# Fitting a nanobody to a helical patch on a bacterial regulator

The surface this nanobody covers is made of helices and their neighbouring loops, on a predicted bacterial transcriptional regulator of the COG1476 family. Its chemistry is mixed: leucines, a valine and a tyrosine lie among acidic side chains, arginines and a histidine.

Target sequence: MPRRPSTTAVPEHPVRAHRKRHRYTQAELADLSGVSRHTVMAIEQGDYAPSVHLALRIARLLGTTVEDLFGAHPDAQTTPSTDQTPGDPR

Starting nanobody: QLQLVETGGGLVKPGGSLRLSCVVSGFTAGRHRMAWVRQAPGKELEWVSSILEVLDEIYYEDSVKGRFTISTDNAKNTLYLQMSSLKPEDTAVYYCARVSYRDKSLDYWGQGTQVTVSS

Predicted starting complex, target first:
């Protein structure tokens, strides 16, 4: 049975990292972006791919680019998983 | 502790100018939606102007467009309202406030500063 991964085993999503740098709560970023707090949580967990408009607004709010926040590809990750691809929702 | 402190109000003749200031403590004014609102005696609270500086999003009530300018100074964490061509109808208590964008409601506001435009 796989153990629950630690935070050091799973990279922090760039949206969460940048959000915390700017000292926004999830609720504050959600309000400024026009979405629910749950949507921000889902983005940060990799469970929701935002629309282009939402991605652009989040990038502007966080002083960065859509590529920085969402441009990583499964092939670009350096940590192999045994039989999993990045983005498996379960 | 969150605090908003307005200054710069006073008595001015029609056609005159004033600059209102709002010193913000406890959060970064330029990274939240900030607003000036006003209330004349016996009237409802009226939105004057708002700014979300990080996105360059600025709104003005139609009656003040071209006469009032909202801005922030990030170094001083201060919100401004430059008022020119003042009219007696601009007489009110002016408040600076932080705004919930989705709900268009005021999360925090100051004690206000009186602006009186009278000959």
């Amino acid at each position: 049975m796989p153990r629950r991964p630690s935070t050091t085993a799973v990279p922090e999503h760039p949206v969460r990292a940048h959000r915390k740098r700017h000292r926004y709560t999830q609720a504050e970023l959600a309000d400024l972006s026009g979405v629910s707090r749950h949507t921000v949580m889902a983005i940060e967990q990799g469970d929701y791919a935002p629309s282009v408009h939402l991605a652009l607004r989040i990038a502007r709010l966080l002083g960065t680019t859509v590529e920085d926040l969402f441009g990583a590809h499964p092939d670009a990750q350096t940590t192999p998983s045994t039989d999993q691809t990045p983005g498996d929702p379960r | 502790q969150l605090q908003l402190v307005e200054t710069g109000g006073g008595l001015v003749k029609p056609g005159g100018s004033l600059r209102l200031s709002c010193v913000v403590s406890g959060f970064t004014a330029g990274r939240h939606r900030m607003a000036w609102v006003r209330q004349a005696p016996g009237k409802e609270l009226e939105w004057v102007s708002s700014i979300l500086e990080v996105l360059d999003e600025i709104y003005y009530e139609d009656s003040v467009k071209g006469r009032f300018t909202i801005s922030t100074d990030n170094a001083k964490n201060t919100l401004y309202l430059q008022m020119s061509s003042l009219k007696p109808e601009d007489t009110a208590v002016y408040y600076c406030a932080r705004v919930s964008y989705r709900d268009k409601s005021l999360d925090y506001w100051g004690q206000g500063t009186q602006v009186t435009v009278s000959s």

All structures and binding effects here are computed, and none is a laboratory measurement. Residues are numbered sequentially along each chain, without an antibody numbering scheme. Each variant is compared with the parent, meaning the best design up to that point.

## The CDR2 and CDR3 loops

The binder is first changed by D56G, in CDR2, and the predicted consequence is weaker binding. Glycine removes a negative charge and gives the backbone more freedom. Neither the starting design nor this variant can be placed reliably on the target, so contacts cannot tell us which effect matters. D56 stays.

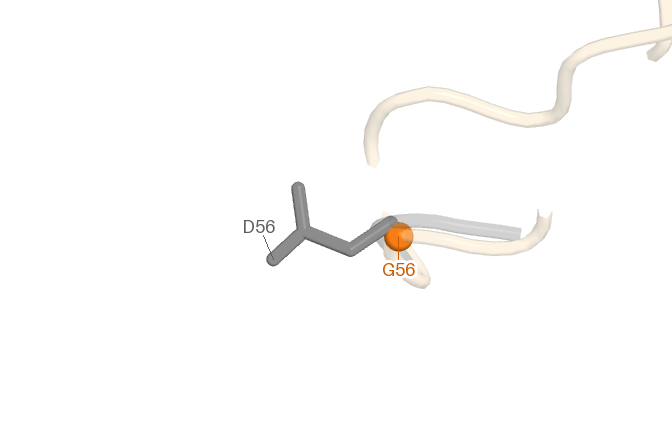
Binder mutation D56G is shown with no target residue near enough to draw, in the close-up colours of gray for the old side chain, orange for the new and blue for the target. The close-ups each come from a single predicted structure, whose polar contacts are dashed; the text counts only contacts that most of the models share.

In CDR3, R102K is expected to make the nanobody bind worse. Lysine keeps the positive charge but gives up arginine's flat guanidinium group and some of its hydrogen-bonding capacity. The binding geometry is uncertain before and after, which leaves the cause open. The parent is unchanged.

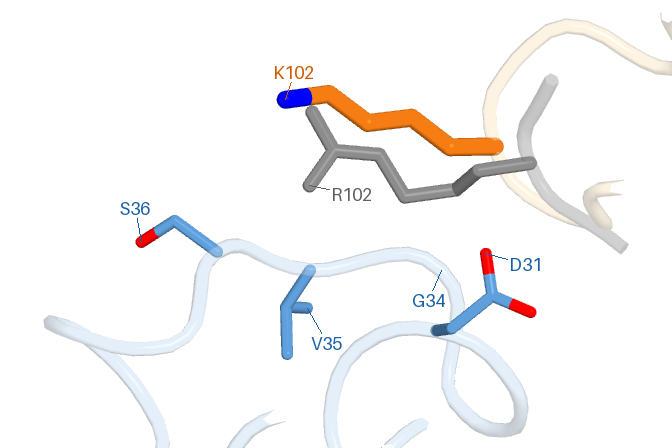
Binder mutation R102K is shown with target D31, G34, V35 and S36.

Next door, Y101F is evaluated and hurts predicted binding. Phenylalanine keeps the ring and loses only the hydroxyl, suggesting that this polar group is useful, although there is no dependable pose in which to identify its partner. Tyrosine is retained.

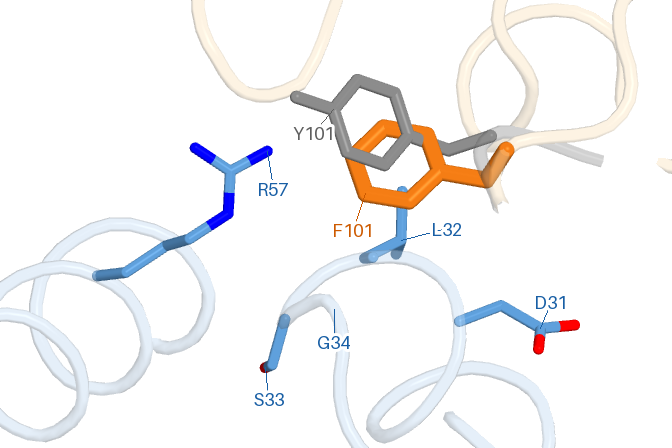
Binder mutation Y101F is shown with target D31, L32, S33, G34 and R57.

With E57I, back in CDR2, affinity is predicted to decrease. A flexible acid becomes a branched hydrocarbon that cannot form a salt bridge. The charge may be what is missed, but neither model is settled enough to show it. The binder keeps E57.

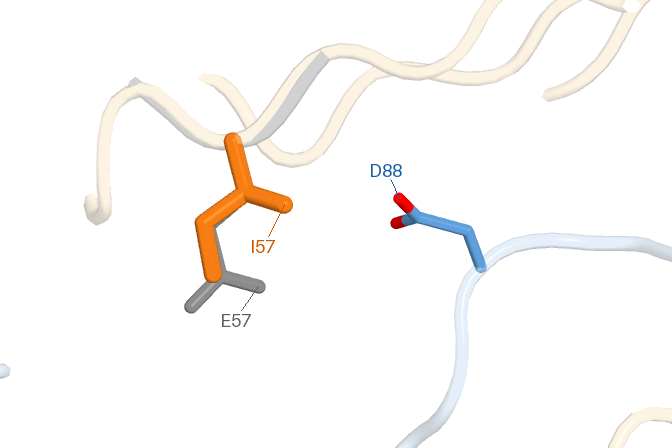
Binder mutation E57I is shown near target D88, with the old binder laid onto the new pose.

The computed ranking places L55P, also in CDR2, below the parent. Proline restricts the backbone, removes its amide hydrogen and has less hydrophobic reach than leucine. Any of these could matter, and with both poses in doubt we cannot separate them. The mutation is dropped.

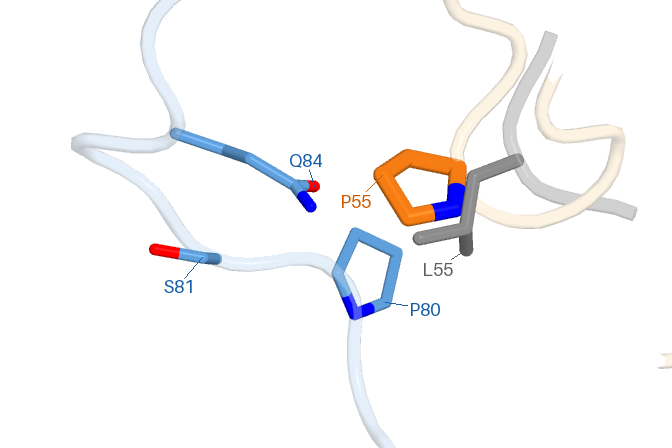
Binder mutation L55P is shown with target P80, S81 and Q84, with the old binder superimposed on the new pose.

## The CDR1 and CDR3 loops

Changing the binder by R31L, in CDR1, impairs predicted binding. Leucine offers nonpolar surface but lacks arginine's length, charge and side-chain hydrogen bonds. The complex remains poorly defined, so a need for polar reach here is only an inference. The starting design remains the parent.

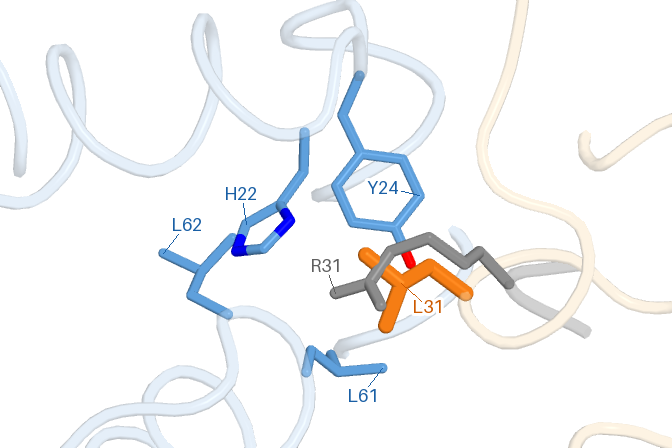
Binder mutation R31L is shown with target H22, Y24, L61 and L62.

Y101R, in CDR3, is predicted to make the nanobody bind worse. A rigid aromatic ring gives way to a flexible, positively charged chain. Arginine can still donate hydrogen bonds, so that ability alone seems insufficient here, though no trustworthy pose is available to check the idea. Y101 stays.

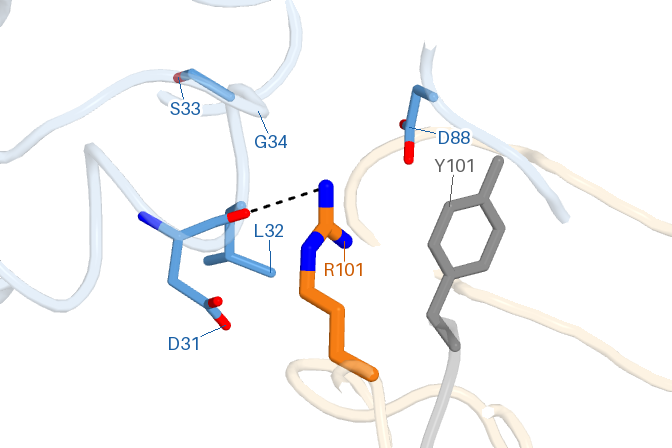
Binder mutation Y101R is shown with target D31, L32, S33, G34 and D88, with the old binder laid onto the new pose.

When R102L is evaluated, in the same loop, it helps predicted binding greatly. Where the parent has no reliable placement, this variant has a defined one. Binder L102 makes a backbone hydrogen bond to target D31 and rests against target D31 and G34, where a helix gives way to a loop.

Glycine leaves the target's backbone exposed, and a compact nonpolar side chain plausibly lies against it more comfortably than a long, charged one that needs to stay hydrated. That reading also fits the failure of lysine to help. Notice that a nearby aspartate does not automatically call for a positive partner. R102L is carried forward.

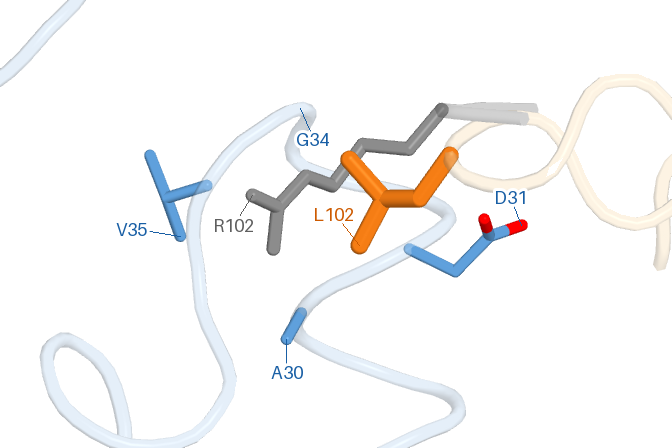
Binder mutation R102L is shown with target A30, D31, G34 and V35, with the old binder superimposed on the new pose.

With D107L, farther along CDR3, affinity is expected to increase. Neither side chain holds a lasting contact with the target, but the interface changes elsewhere. Binder R31 gains a hydrogen bond to target Y24, and binder Y101 settles against target D31 and L32. Binder R33 is no longer close to the like charge of target R57, while binder Y59 loses contact with target R90.

The benefit therefore looks indirect, perhaps through a change in how the loop sits. D107L joins the parent.

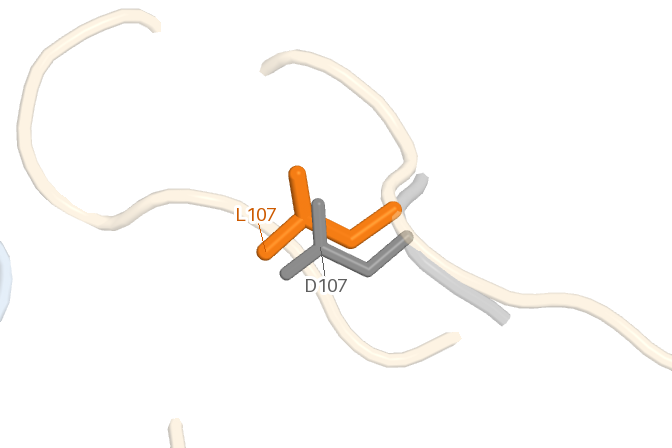
Binder mutation D107L is shown with no target residue close enough to draw.

## Around target R57

The computed ranking puts L55E far below the parent. Binder L55 lies against target R57, R60 and L61, and its backbone forms a hydrogen bond to R60. With glutamate there, the nanobody can no longer be placed with confidence.

Two arginines might seem to invite an acid, but their long stems are hydrocarbon. Together with target L61 they probably present a nonpolar surface, on which a carboxylate would pay heavily for shedding water. Leucine is kept.

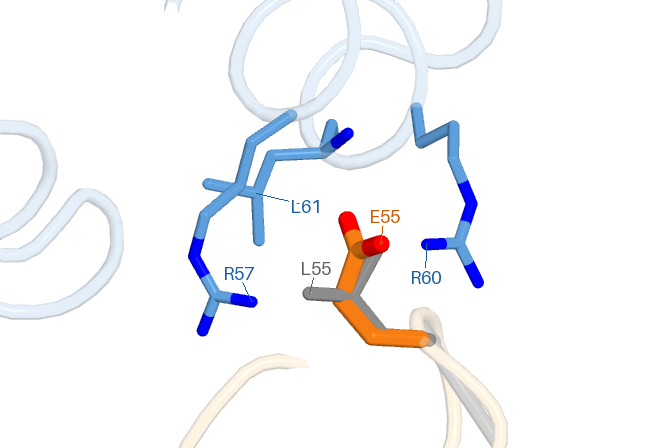
Binder mutation L55E is shown with target R57, R60 and L61, with the variant laid onto the parent's pose.

The binder is next changed by Y101G, and predicted binding is impaired. In the parent, the tyrosine touches target D31, L32, G34, R57 and P86, and forms a hydrogen bond to R57. Glycine preserves only the backbone hydrogen bond to target D31.

The pose also shifts. Binder R31 trades its contacts with target H22 and its backbone bond to Y24 for hydrogen bonds to the backbone of target H22 and R23, and binder R33 again approaches target R57. Taken with the phenylalanine and arginine variants, this suggests that both ring and hydroxyl count. The parent keeps Y101.

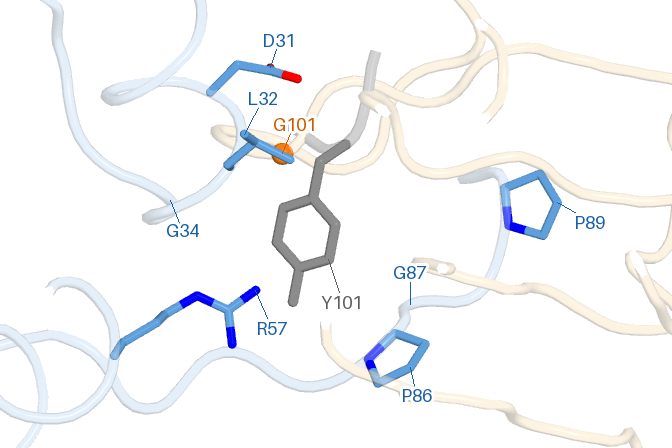
Binder mutation Y101G is shown with target D31, L32, G34, R57, P86, G87 and P89.

## Around target Y24

In CDR1, H32F is predicted to make the nanobody bind better. Histidine sits against target Y24 and E28. Phenylalanine keeps both contacts and also reaches target L32. A somewhat larger, less polar ring probably suits the space between a tyrosine and a leucine, and the histidine has no hydrogen bond to the target to lose. H32F is carried forward.

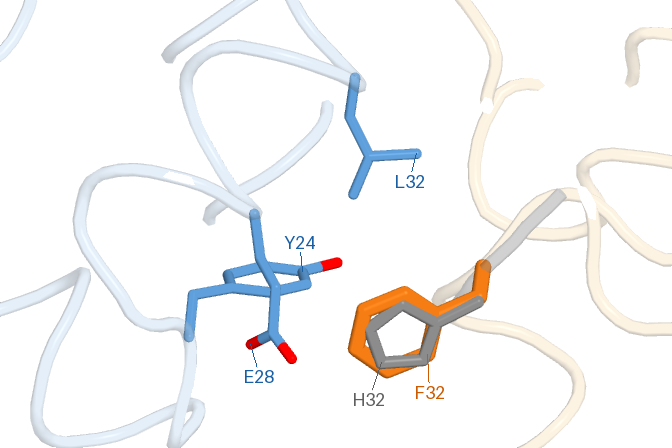
Binder mutation H32F is shown with target Y24, E28 and L32.

Evaluation of the neighbouring mutation R31T shows severe harm to predicted binding. Arginine lies along target H22 and Y24, with a hydrogen bond to H22 and another from its backbone to Y24. Threonine retains the Y24 interactions but loses H22 altogether.

Leucine is nonpolar and threonine is polar but short, and both rank below arginine. We can infer that this position needs length and hydrogen bonding together. Binder R31 stays.

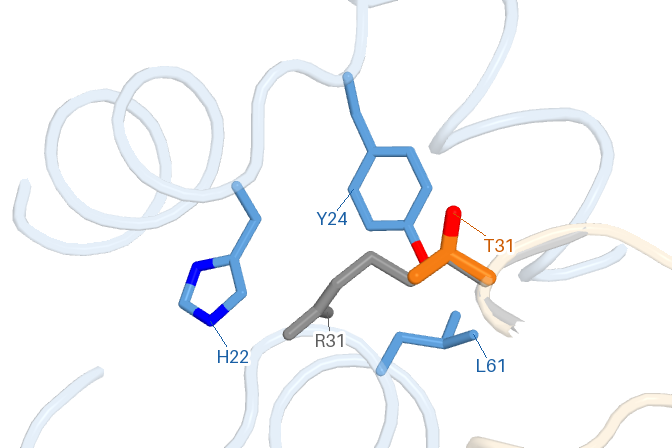
Binder mutation R31T is shown with target H22, Y24 and L61.

## CDR2 and the edge of CDR1

With E53A, in CDR2, affinity is expected to stay about the same. Neither glutamate nor alanine engages the target consistently, so trimming the side chain apparently removes nothing the interface depends on. The parent keeps E53.

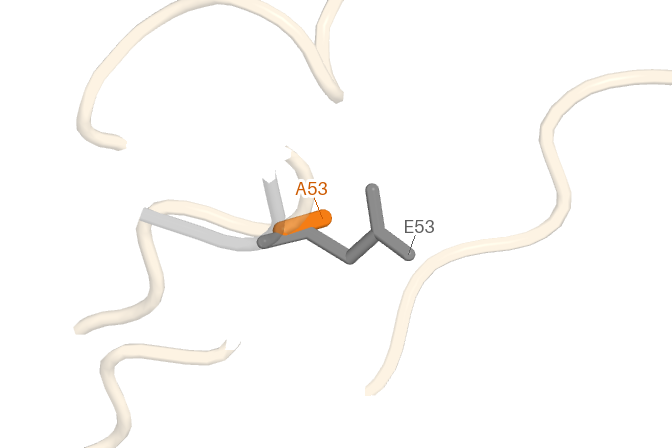
Binder mutation E53A is shown with no target residue near enough to draw.

The computed ranking places L55I about level with the parent. Isoleucine still meets target R60 and L61, but lacks leucine's contact with target R57 and the backbone bond to R60. Elsewhere, binder R31 exchanges its contacts with target H22 for hydrogen bonds to the backbone of H22 and R23, binder Y101 picks up target S33, and binder F32 loses target L32.

Set beside proline and glutamate, this result suggests that a sizeable aliphatic side chain matters more than its exact branching. L55 is retained.

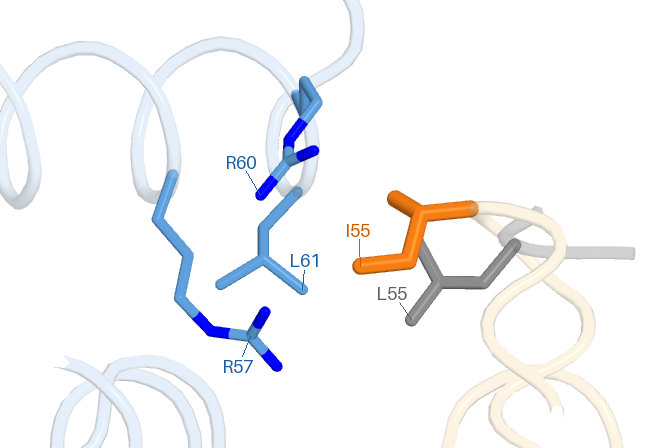
Binder mutation L55I is shown with target R57, R60 and L61.

Changing the binder by R33L, in CDR1, enhances predicted binding. Arginine and leucine each only graze target L32, so direct contacts do not explain the gain. Removing a positive charge could ease repulsion from target R57, which lies near binder R33 in some earlier models, but that is conjecture. R33L is carried forward.

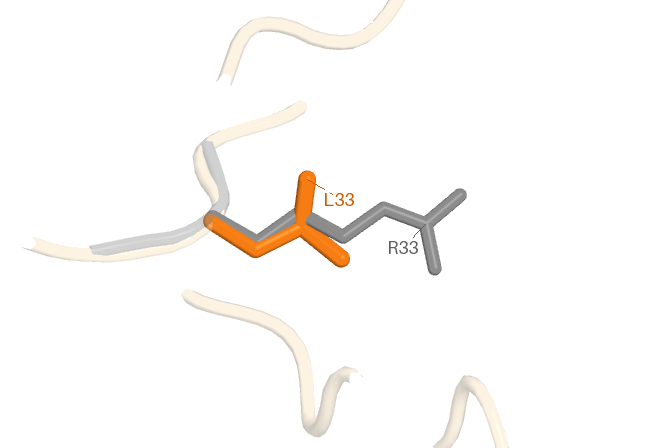
Binder mutation R33L is shown with no target residue close enough to draw.

## What this target wants from a binder

The best design of the series carries H32F + R33L + R102L + D107L. Its predicted binding is far better than that of the starting nanobody, and its interface is modelled with confidence.

Final nanobody: QLQLVETGGGLVKPGGSLRLSCVVSGFTAGRFLMAWVRQAPGKELEWVSSILEVLDEIYYEDSVKGRFTISTDNAKNTLYLQMSSLKPEDTAVYYCARVSYLDKSLLYWGQGTQVTVSS

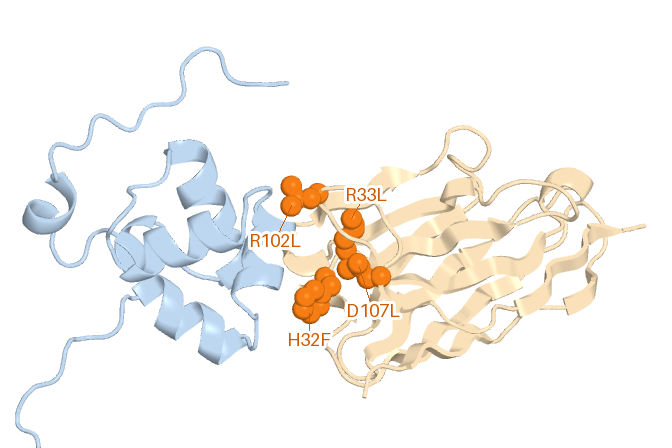
The whole final complex is shown with the target in pale blue, the binder in pale orange and the side chains that differ from the start as orange spheres.

The predictions favor a CDR3 anchored on target D31, which forms hydrogen bonds with binder S100 and with the backbone of binder Y101 and L102. Position 101 does best as tyrosine, covering target L32 and G34 while bonding to target R57. Position 102 prefers leucine to either positive residue tried. Binder R98 adds a salt bridge to target E28, though no variant tests it.

In CDR1, the models favor a long hydrogen-bond donor at position 31, where arginine reaches target H22, Y24 and the backbone of L61, and a nonpolar ring at position 32. In CDR2, they favor leucine or isoleucine at position 55, against target R60 and L61, and glutamate at position 57, paired with target R57. Binder L52 and V54, both untested, add nonpolar contacts with target L32 and L61 respectively. Away from the main contacts, leucine is preferred to the original charged residues at binder positions 33 and 107.

The changes to avoid most, by these predictions, are an acid at binder position 55, a short side chain at 31 and a positive charge at 102. Proline at 55, glycine at 56, leucine at 31, isoleucine at 57 and every tested replacement of Y101 are also disfavored. A charged target residue has nonpolar surface too, so consider which part of it the binder faces before offering it the opposite charge.